# Reshaping a minibinder against a bacterial HEAT repeat-containing protein

The surface this binder covers, on a bacterial HEAT repeat-containing protein, consists of an exposed strand, the tail that follows it and several neighbouring helices. The 85-residue binder pairs its second strand with the target's strand and lays two helices alongside.

Target sequence: METAAIHEHVLRFQSPSSLEHEDVWQKLKPLGALVVPHFLEAYPKFRQARARVSLLFYATGFARISEEAFQLGVLGCKDRASLVRYRACGLLAYSLRPDALPTLHDLLTHTDKKTVEDAVAAMDAIRSGNYHYFIDRSHSGKTFWEVNRGDIPR

Starting binder: MTERERALEAIDAQLRDLRAEQQAALAAGDEEQADRLGAIRVALQAFRFDRGGETPPRRVEPHVEKLDTVDEDGNPWFRVWFEAV

Folding the sequences together gives this model.
């Protein structure tokens, strides 16, 4: 797939339809980590929080192998939308990289309590070497995921 | 084709079925079921990539619970987990 076509597909994440976002990802998924530089470039251009959420959501799986994915997580922690910050914390947690800790530490003074909780959980996951502690914050040992209704395709 | 690749294809088939079920729920006006099915689909996608190089089960039984927590826009959270079938 040519670079111009990748850019055109990435722009479709600005659609109000979350089902469109899934269709876009199906087109981009075969590219693997090669898609992530395009997500990073698009992020500051996306005015809608839901569009930025999709970039972070689909980039998360590359956070251990792509520096651009990690940087997208760092940017997302500074986002004005709480759901974007949540996804960014999750991405940095998945990276298990200790050099995410300063960025997450800066979130501990955020006025939004949920953002502070997300940052604490991400720091715990990184320090423990276990991404699932971002989700299983009580360390129950159960495997589950949490999904916000705003992420649900409609 | 490897066993891992077969398992991932089976999960992708399950995702397609769940999408069709959610579309039917939306068409029927069953918003609660559409939200539950959509939450399952999001979680199953995360489950699929979260396994690293491990071979997932070919099929899972999903479970979903709506949580009492909401975000700044009033959107609730769902907890999803899976059991191998």
């Amino acid at each position: 797939m040519e670079t111009a076509a990748i850019h055109e597909h990435v722009l479709r994440f600005q659609s109000p339809s979350s089902l469109e976002h899934e269709d876009v990802w199906q087109k981009l998924k075969p590219l693997g980590a090669l898609v992530v530089p395009h997500f990073l470039e698009a992020y500051p251009k996306f005015r809608q929080a839901r569009a930025r959420v999709s970039l972070l959501f689909y980039a998360t799986g590359f956070a251990r192998i792509s520096e651009e994915a990690f940087q997208l997580g760092v940017l997302g922690c500074k986002d004005r939308a709480s759901l974007v910050r949540y996804r960014a914390c999750g991405l940095l947690a998945y990276s298990l990289r200790p050099d995410a800790l300063p960025t997450l530490h800066d979130l501990l003074t955020h006025t939004d309590k949920k953002t502070v909780e997300d940052a604490v959980a991400a720091m715990d996951a990184i320090r423990s070497g276990n991404y699932h502690y971002f989700i299983d914050r009580s360390h129950s040992g159960k495997t589950f995921w949490e999904v916000n209704r705003g992420d649900i395709p409609r | 084709m490897t066993e891992r690749e077969r398992a991932l294809e089976a999960i992708d088939a399950q995702l397609r079925d769940l999408r069709a079920e959610q579309q039917a729920a939306l068409a029927a006006g069953d918003e609660e079921q559409a939200d539950r099915l959509g939450a399952i689909r999001v979680a199953l996608q995360a489950f699929r990539f979260d396994r690293g190089g491990e071979t997932p089960p070919r099929r899972v039984e999903p479970h979903v619970e709506k949580l009492d927590t909401v975000d700044e826009d009033g959107n609730p959270w769902f907890r999803v987990w899976f059991e191998a079938v």

Nothing here is measured: structures and outcomes alike are computed predictions. Each mutant is made from the best design so far and compared with it, and only improvements are carried forward.

## Arg79→Met

Problem: Is the Arg79→Met mutant predicted to bind more strongly?

Solution: No, it is predicted to bind more weakly. On the binder's second strand, arginine rests against target Phe144 and forms a salt bridge with target Glu146. Methionine keeps the packing but has no charge, so the lost bridge probably explains the decline.

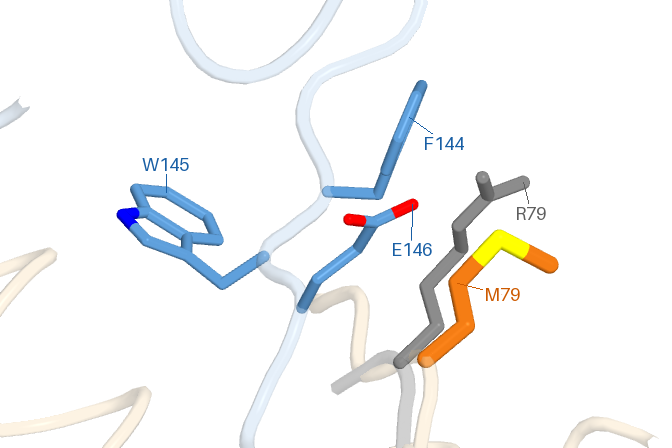
Arg79→Met beside target Phe144, Trp145 and Glu146, with the old side chain gray, the new one orange and target residues blue. In every panel, a dashed line is a polar contact in that particular model; the description keeps to bonds found in a majority of the models.

## Phe78→Tyr

Problem: Does Phe78→Tyr hurt predicted binding?

Solution: No, it is essentially unchanged. Either strand residue makes a backbone hydrogen bond to target Val147 and touches target Ile152, although tyrosine loses contact with target Arg149. Phenylalanine stays.

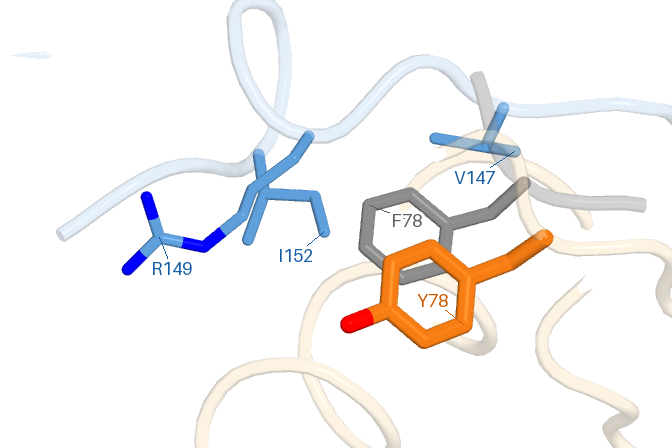
Phe78→Tyr with target Val147, Arg149 and Ile152.

## Phe49→Lys and Asn75→Gly

Problem: Does Phe49→Lys with Asn75→Gly raise predicted binding?

Solution: It doesn't; it lowers it sharply. Phe49, on the binder's second helix, lies against target Thr60 and Gly61, while loop residue Asn75 meets target Arg149. The mutant cannot be placed reliably, so its contacts are unknown. Charging a packed position or loosening the loop could be responsible.

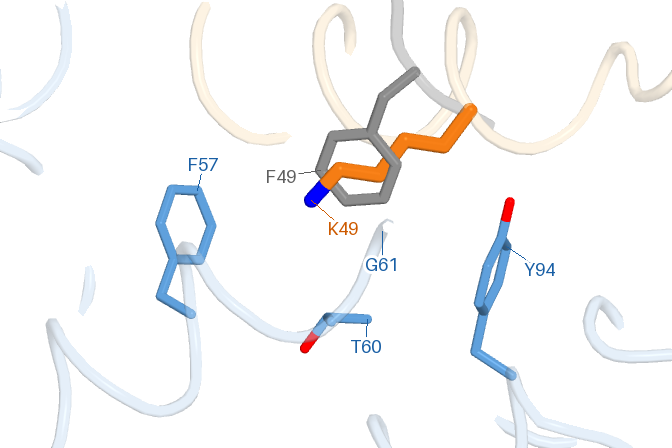
Phe49→Lys with target Phe57, Thr60, Gly61 and Tyr94.

## Glu72→Ile and Phe82→Tyr

Problem: Is the mutant with Glu72→Ile and Phe82→Tyr at least as good as the best design so far?

Solution: No, it is predicted to fall short. In the binder's loop, isoleucine cannot reproduce glutamate's hydrogen bond to target Ser82. Both rings at strand position 82 contact target Trp145, which makes the loop substitution the likelier cause.

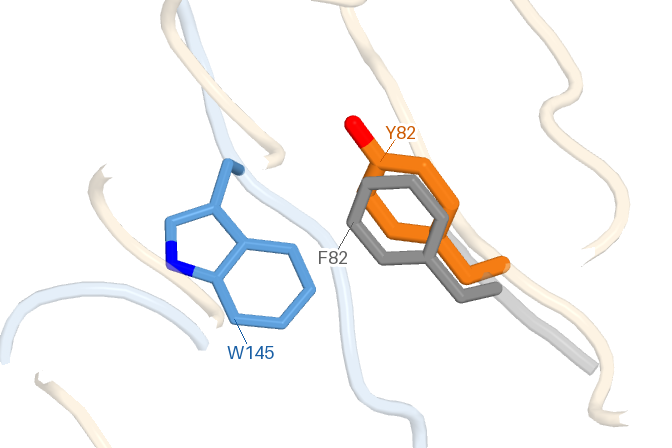
Phe82→Tyr beside target Trp145.

## Glu72→Val

Problem: Does Glu72→Val raise, lower or preserve predicted binding?

Solution: It lowers it. Valine only grazes target Ser82, and the hydrogen bond is again lost. With no other substitution involved, this suggests that the loop benefits from a polar group able to reach that serine.

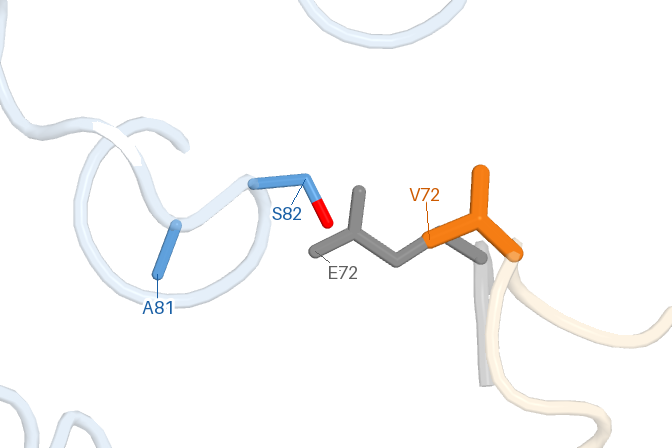
Glu72→Val near target Ala81 and Ser82.

## Arg51→Pro and Val64→Ile

Problem: Would Arg51→Pro with Val64→Ile count as affinity-maturing?

Solution: Yes, predicted affinity improves, and both are carried forward. Loop residue Arg51 only brushes the target, and proline makes no steady contact here. Neither valine nor isoleucine at position 64, on the first strand, does either. The contacts do not explain the gain, though a stiffer loop or better internal packing might.

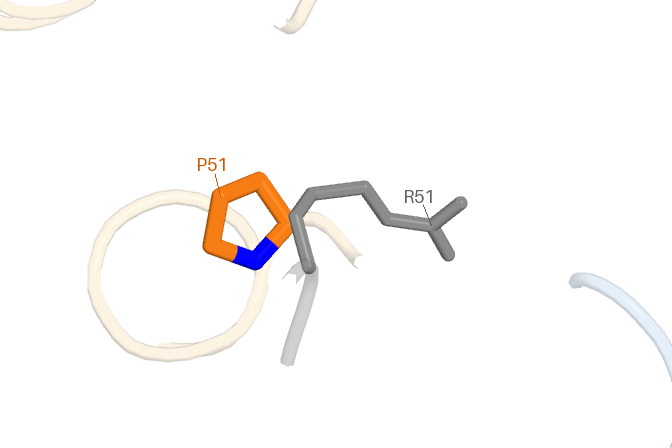
Arg51→Pro, with the old binder overlaid on the new pose and no target residue near enough to draw.

## Arg16→Gln and Trp77→Tyr

Problem: Is the mutant with Arg16→Gln and Trp77→Tyr expected to bind more strongly?

Solution: No, predicted binding is far weaker. On the first helix, glutamine gives up arginine's salt bridge to target Glu22. On the second strand, tryptophan spans target Glu146, Val147 and Asn148, whereas tyrosine reaches only the last. Either loss could matter.

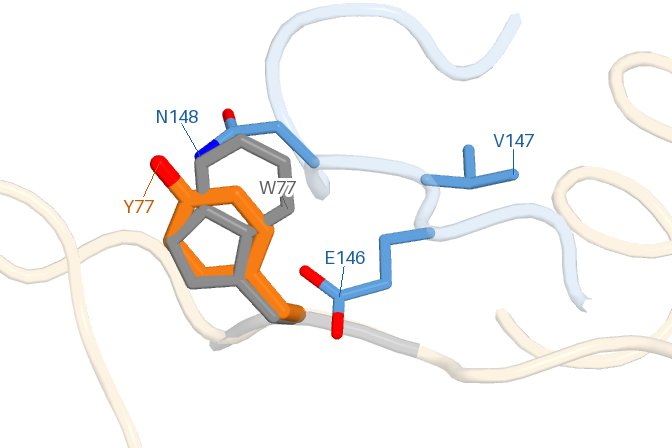
Trp77→Tyr with target Glu146, Val147 and Asn148, the old binder overlaid on the new pose.

## Gln22→Arg

Problem: Does Gln22→Arg hurt predicted binding?

Solution: Yes, severely. Both residues hydrogen-bond from the first helix to the backbone of target Pro153, so that contact does not explain it. Nearby, binder Arg19 loses its salt bridge to target Glu22, perhaps disturbed by the added bulk and positive charge.

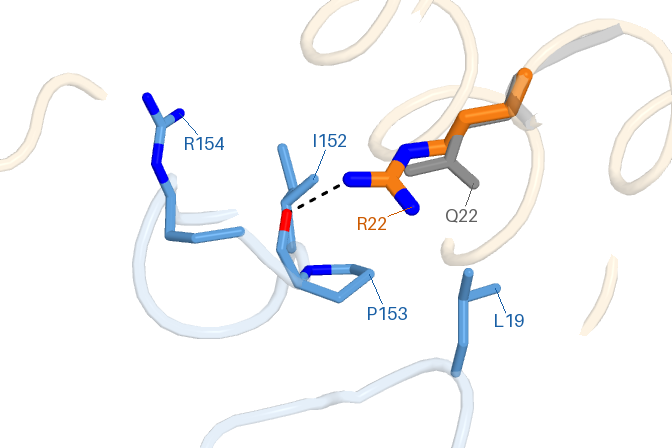
Gln22→Arg with target Leu19, Ile152, Pro153 and Arg154, the old binder overlaid on the new pose.

## Ala46→Glu

Problem: Does Ala46→Glu raise predicted binding?

Solution: It does, by a large margin, and it is kept. Alanine, on the second helix, touches only target Ile135. Glutamate lies against target Phe57 and Trp145 and forms a salt bridge with target Arg87. It probably suits the site twice over: its methylene groups meet the rings while its carboxylate pairs with the positive charge.

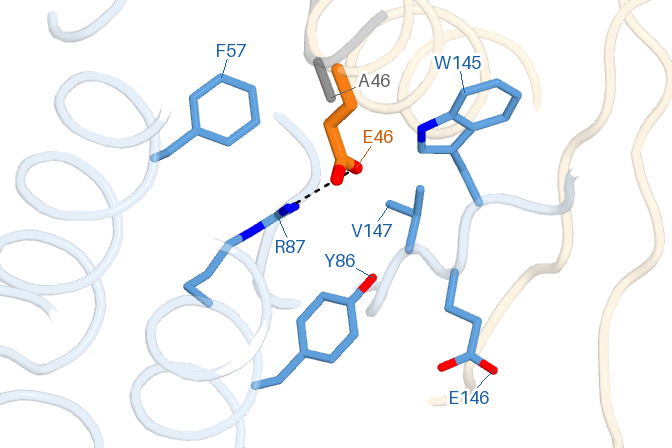
Ala46→Glu with target Phe57, Arg87 and Trp145, the old binder overlaid on the new pose.

## Glu72→Asn and Asn75→Leu

Problem: Does the mutant with Glu72→Asn and Asn75→Leu at least match the best design so far?

Solution: No, it is predicted to fall far short. Loop position 72 trades its hydrogen bonds with target Ser82 for one with target Asp112. Leucine at 75 merely skims target Arg149, against which asparagine sits. The loop seems to lose its fit, but the two effects cannot be separated.

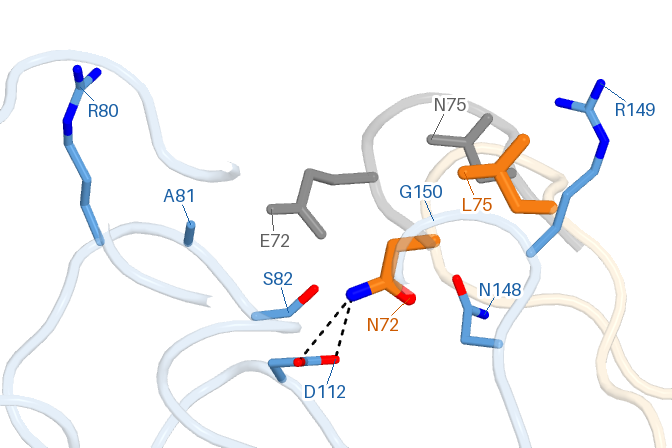
Glu72→Asn and Asn75→Leu with target Ser82, Asp112 and Arg149.

## Asp50→Pro and Phe78→Trp

Problem: Consider Asp50→Pro with Phe78→Trp. Is predicted binding raised, lowered or preserved?

Solution: It is greatly lowered. Proline removes the loop aspartate's salt bridge to target Arg64 and its contacts with target Tyr94 and Tyr131. Tryptophan keeps the strand's backbone bond but leaves target Arg149 and Ile152, and binder Pro76 loses its backbone bond to that arginine. Both substitutions may contribute.

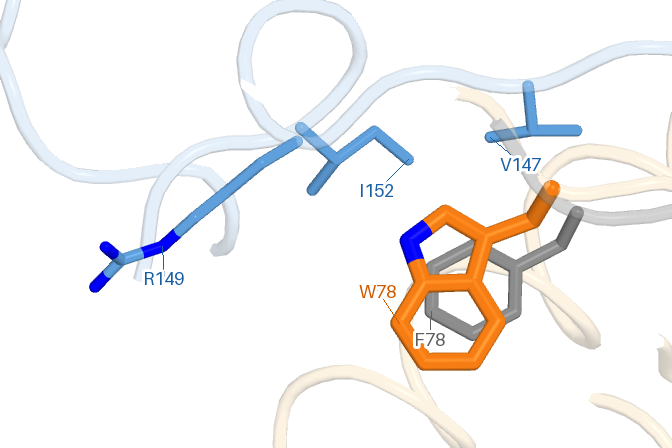
Phe78→Trp with target Val147, Arg149 and Ile152.

## Gln45→Met

Problem: Would Gln45→Met mature affinity?

Solution: No, predicted affinity stays flat, and glutamine remains. Both side chains lean on target Phe57 from the second helix, suggesting that either is long enough to serve.

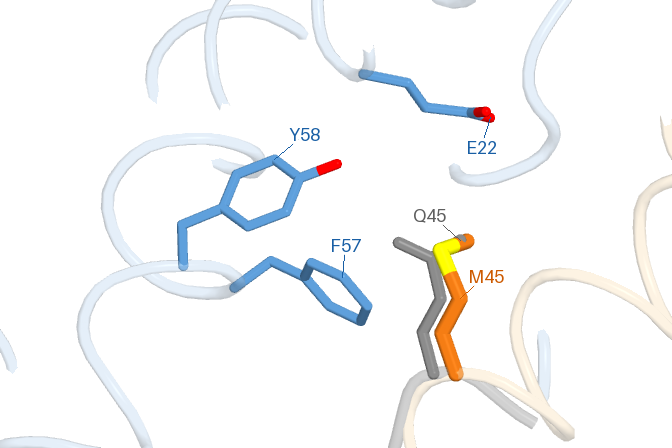
Gln45→Met with target Glu22, Phe57 and Tyr58.

## Val42→Gly and Phe82→Arg

Problem: Is the mutant with Val42→Gly and Phe82→Arg predicted to bind more strongly?

Solution: No, it is modelled as much weaker. Glycine loses valine's packing against target Phe57 and Val147 and may destabilize the second helix. Arginine gains a backbone bond to target Thr143 but gives up phenylalanine's contact with target Trp145. Lost hydrophobic packing at either site is a plausible cause.

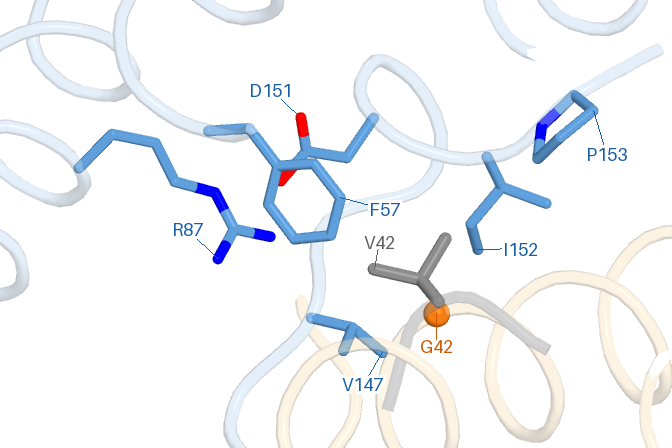
Val42→Gly with target Phe57, Val147 and their neighbours.

## Glu21→Gln and Arg41→Ser

Problem: Does Glu21→Gln with Arg41→Ser hurt predicted binding?

Solution: No, it helps, and both are kept. Position 21, on the first helix, has no steady target contact either way, and serine on the second helix drops arginine's salt bridge to target Glu22. Elsewhere, binder Gln45 and Asp50 gain hydrogen bonds to target Tyr58 and Tyr131, respectively. The helix may settle better, but neither substitution can be credited alone.

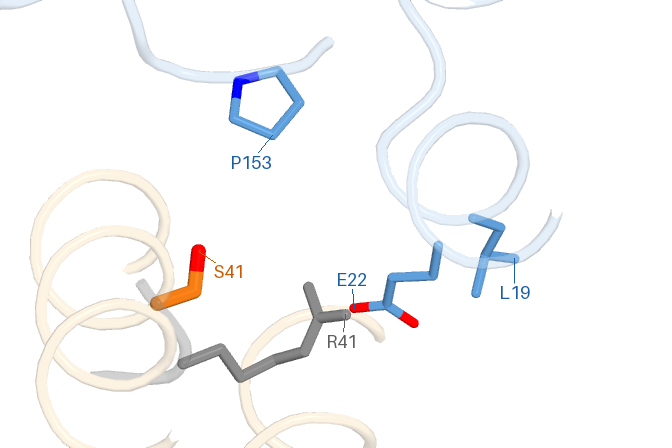
Arg41→Ser with target Leu19, Glu22 and Pro153.

## Pro51→Ala

Problem: Does Pro51→Ala raise predicted binding?

Solution: It doesn't; the prediction is flat, and proline stays. By now this loop proline touches target Gly61 and Tyr94. Alanine loses both contacts, suggesting that they are dispensable or offset by new ones, such as binder Glu31's salt bridge to target Arg154.

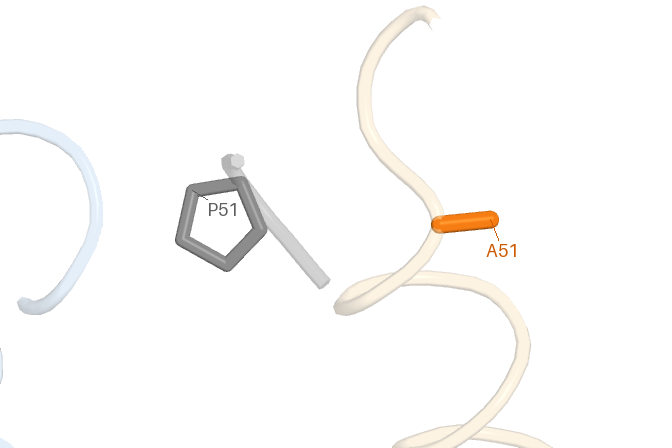
Pro51→Ala, with the old binder overlaid on the new pose and no target residue near enough to draw.

## Gln45→Arg and Phe47→Tyr

Problem: Is the mutant with Gln45→Arg and Phe47→Tyr at least as good as the best design so far?

Solution: Yes, it is predicted to match it, though it is not adopted. On the second helix, arginine retains glutamine's contacts with target Phe57 and Tyr58 and adds a salt bridge to target Glu22. Tyrosine, like phenylalanine, meets target Trp145. The extra bridge brings no evident net gain.

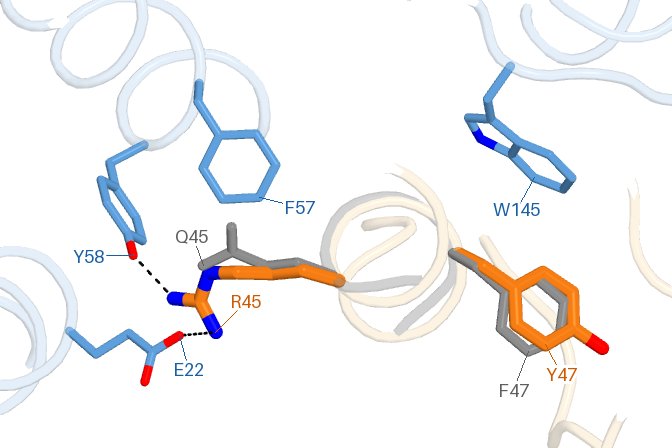
Gln45→Arg and Phe47→Tyr with target Glu22, Phe57, Tyr58 and Trp145.

## Trp77→Tyr

Problem: Does Trp77→Tyr alone raise, lower or preserve predicted binding?

Solution: It lowers it steeply. Tryptophan now reaches from the binder's strand to target Ser82, Leu83, Tyr86, Lys114 and Glu146 through Asn148. Tyrosine retains only Asn148, its smaller ring apparently unable to span the target's strand and helices.

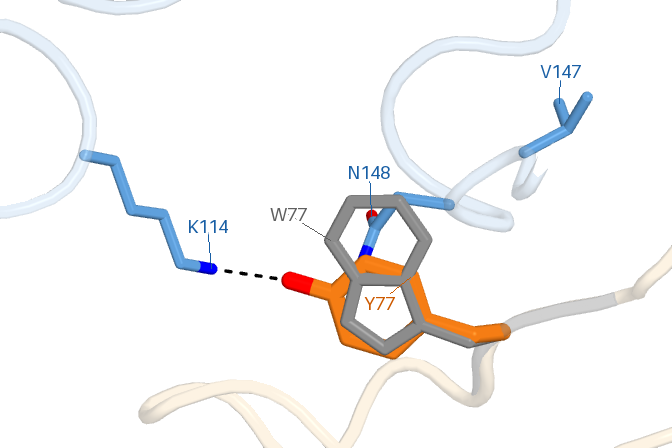
Trp77→Tyr with target Lys114, Val147 and Asn148, the old binder overlaid on the new pose.

## Leu15→Pro and Leu26→Val

Problem: Would Leu15→Pro with Leu26→Val mature affinity?

Solution: No, it badly erodes predicted affinity. Binder Leu15 hardly reaches target Glu22, and proline makes no steady contact; lacking a backbone amide hydrogen, it may disrupt the first helix. Further along, the shorter valine loses Leu26's contact with target Arg154. Either could account for the drop.

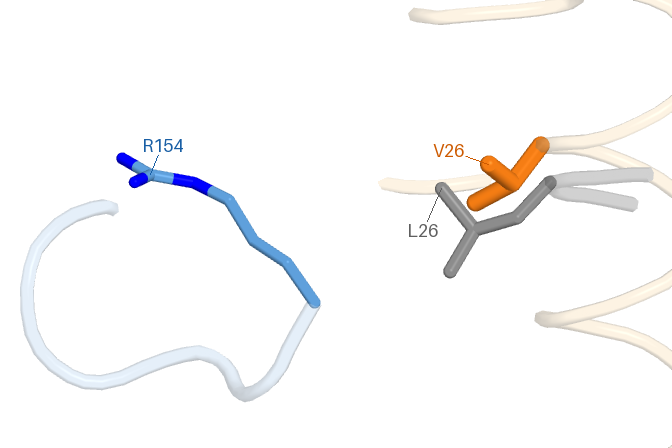
Leu26→Val near target Arg154.

## The resulting design

The best design overall carries Glu21→Gln, Arg41→Ser, Ala46→Glu, Arg51→Pro and Val64→Ile. It is predicted to bind far better than the starting binder, with a confidently modelled interface.

Final binder: MTERERALEAIDAQLRDLRAQQQAALAAGDEEQADRLGAISVALQEFRFDPGGETPPRRVEPHIEKLDTVDEDGNPWFRVWFEAV

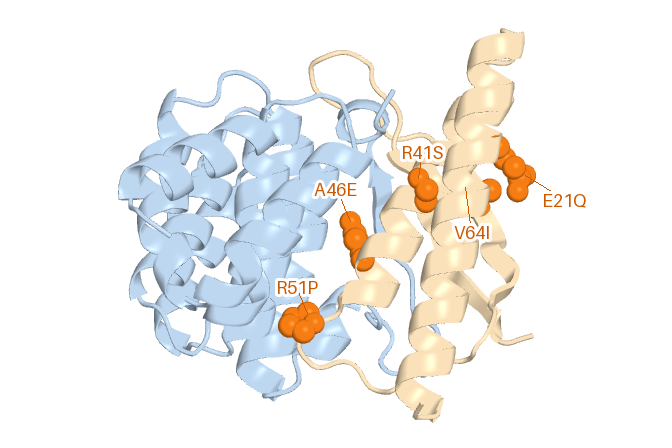
The final complex, with the target pale blue, the binder pale orange and side chains that differ from the start as orange spheres.

## What this target wants from a binder

The predictions favor a binder whose backbone, at positions 76, 78 and 80, pairs with target Arg149, Val147 and Trp145. Single substitutions support a broad tryptophan at binder position 77, a glutamate at 46 facing target Arg87, an arginine at 79 facing target Glu146, a glutamate at 72 reaching target Ser82, and glutamine over arginine at 22.

Paired substitutions suggest, less firmly, keeping the binder's hydrophobic Leu26, Val42, Phe49 and Phe82 and its polar Asp50 and Asn75. Position 45 accepts several long side chains, 51 takes proline or alanine, and 47 and 78 tolerate tyrosine.

The predictions argue against shrinking well-packed side chains, replacing interface aromatics with positive charges, or putting proline or glycine into the helices. Salt bridges need judging site by site: the one from position 46 accompanies a large predicted gain, whereas those from positions 41 and 45 to target Glu22 appear optional.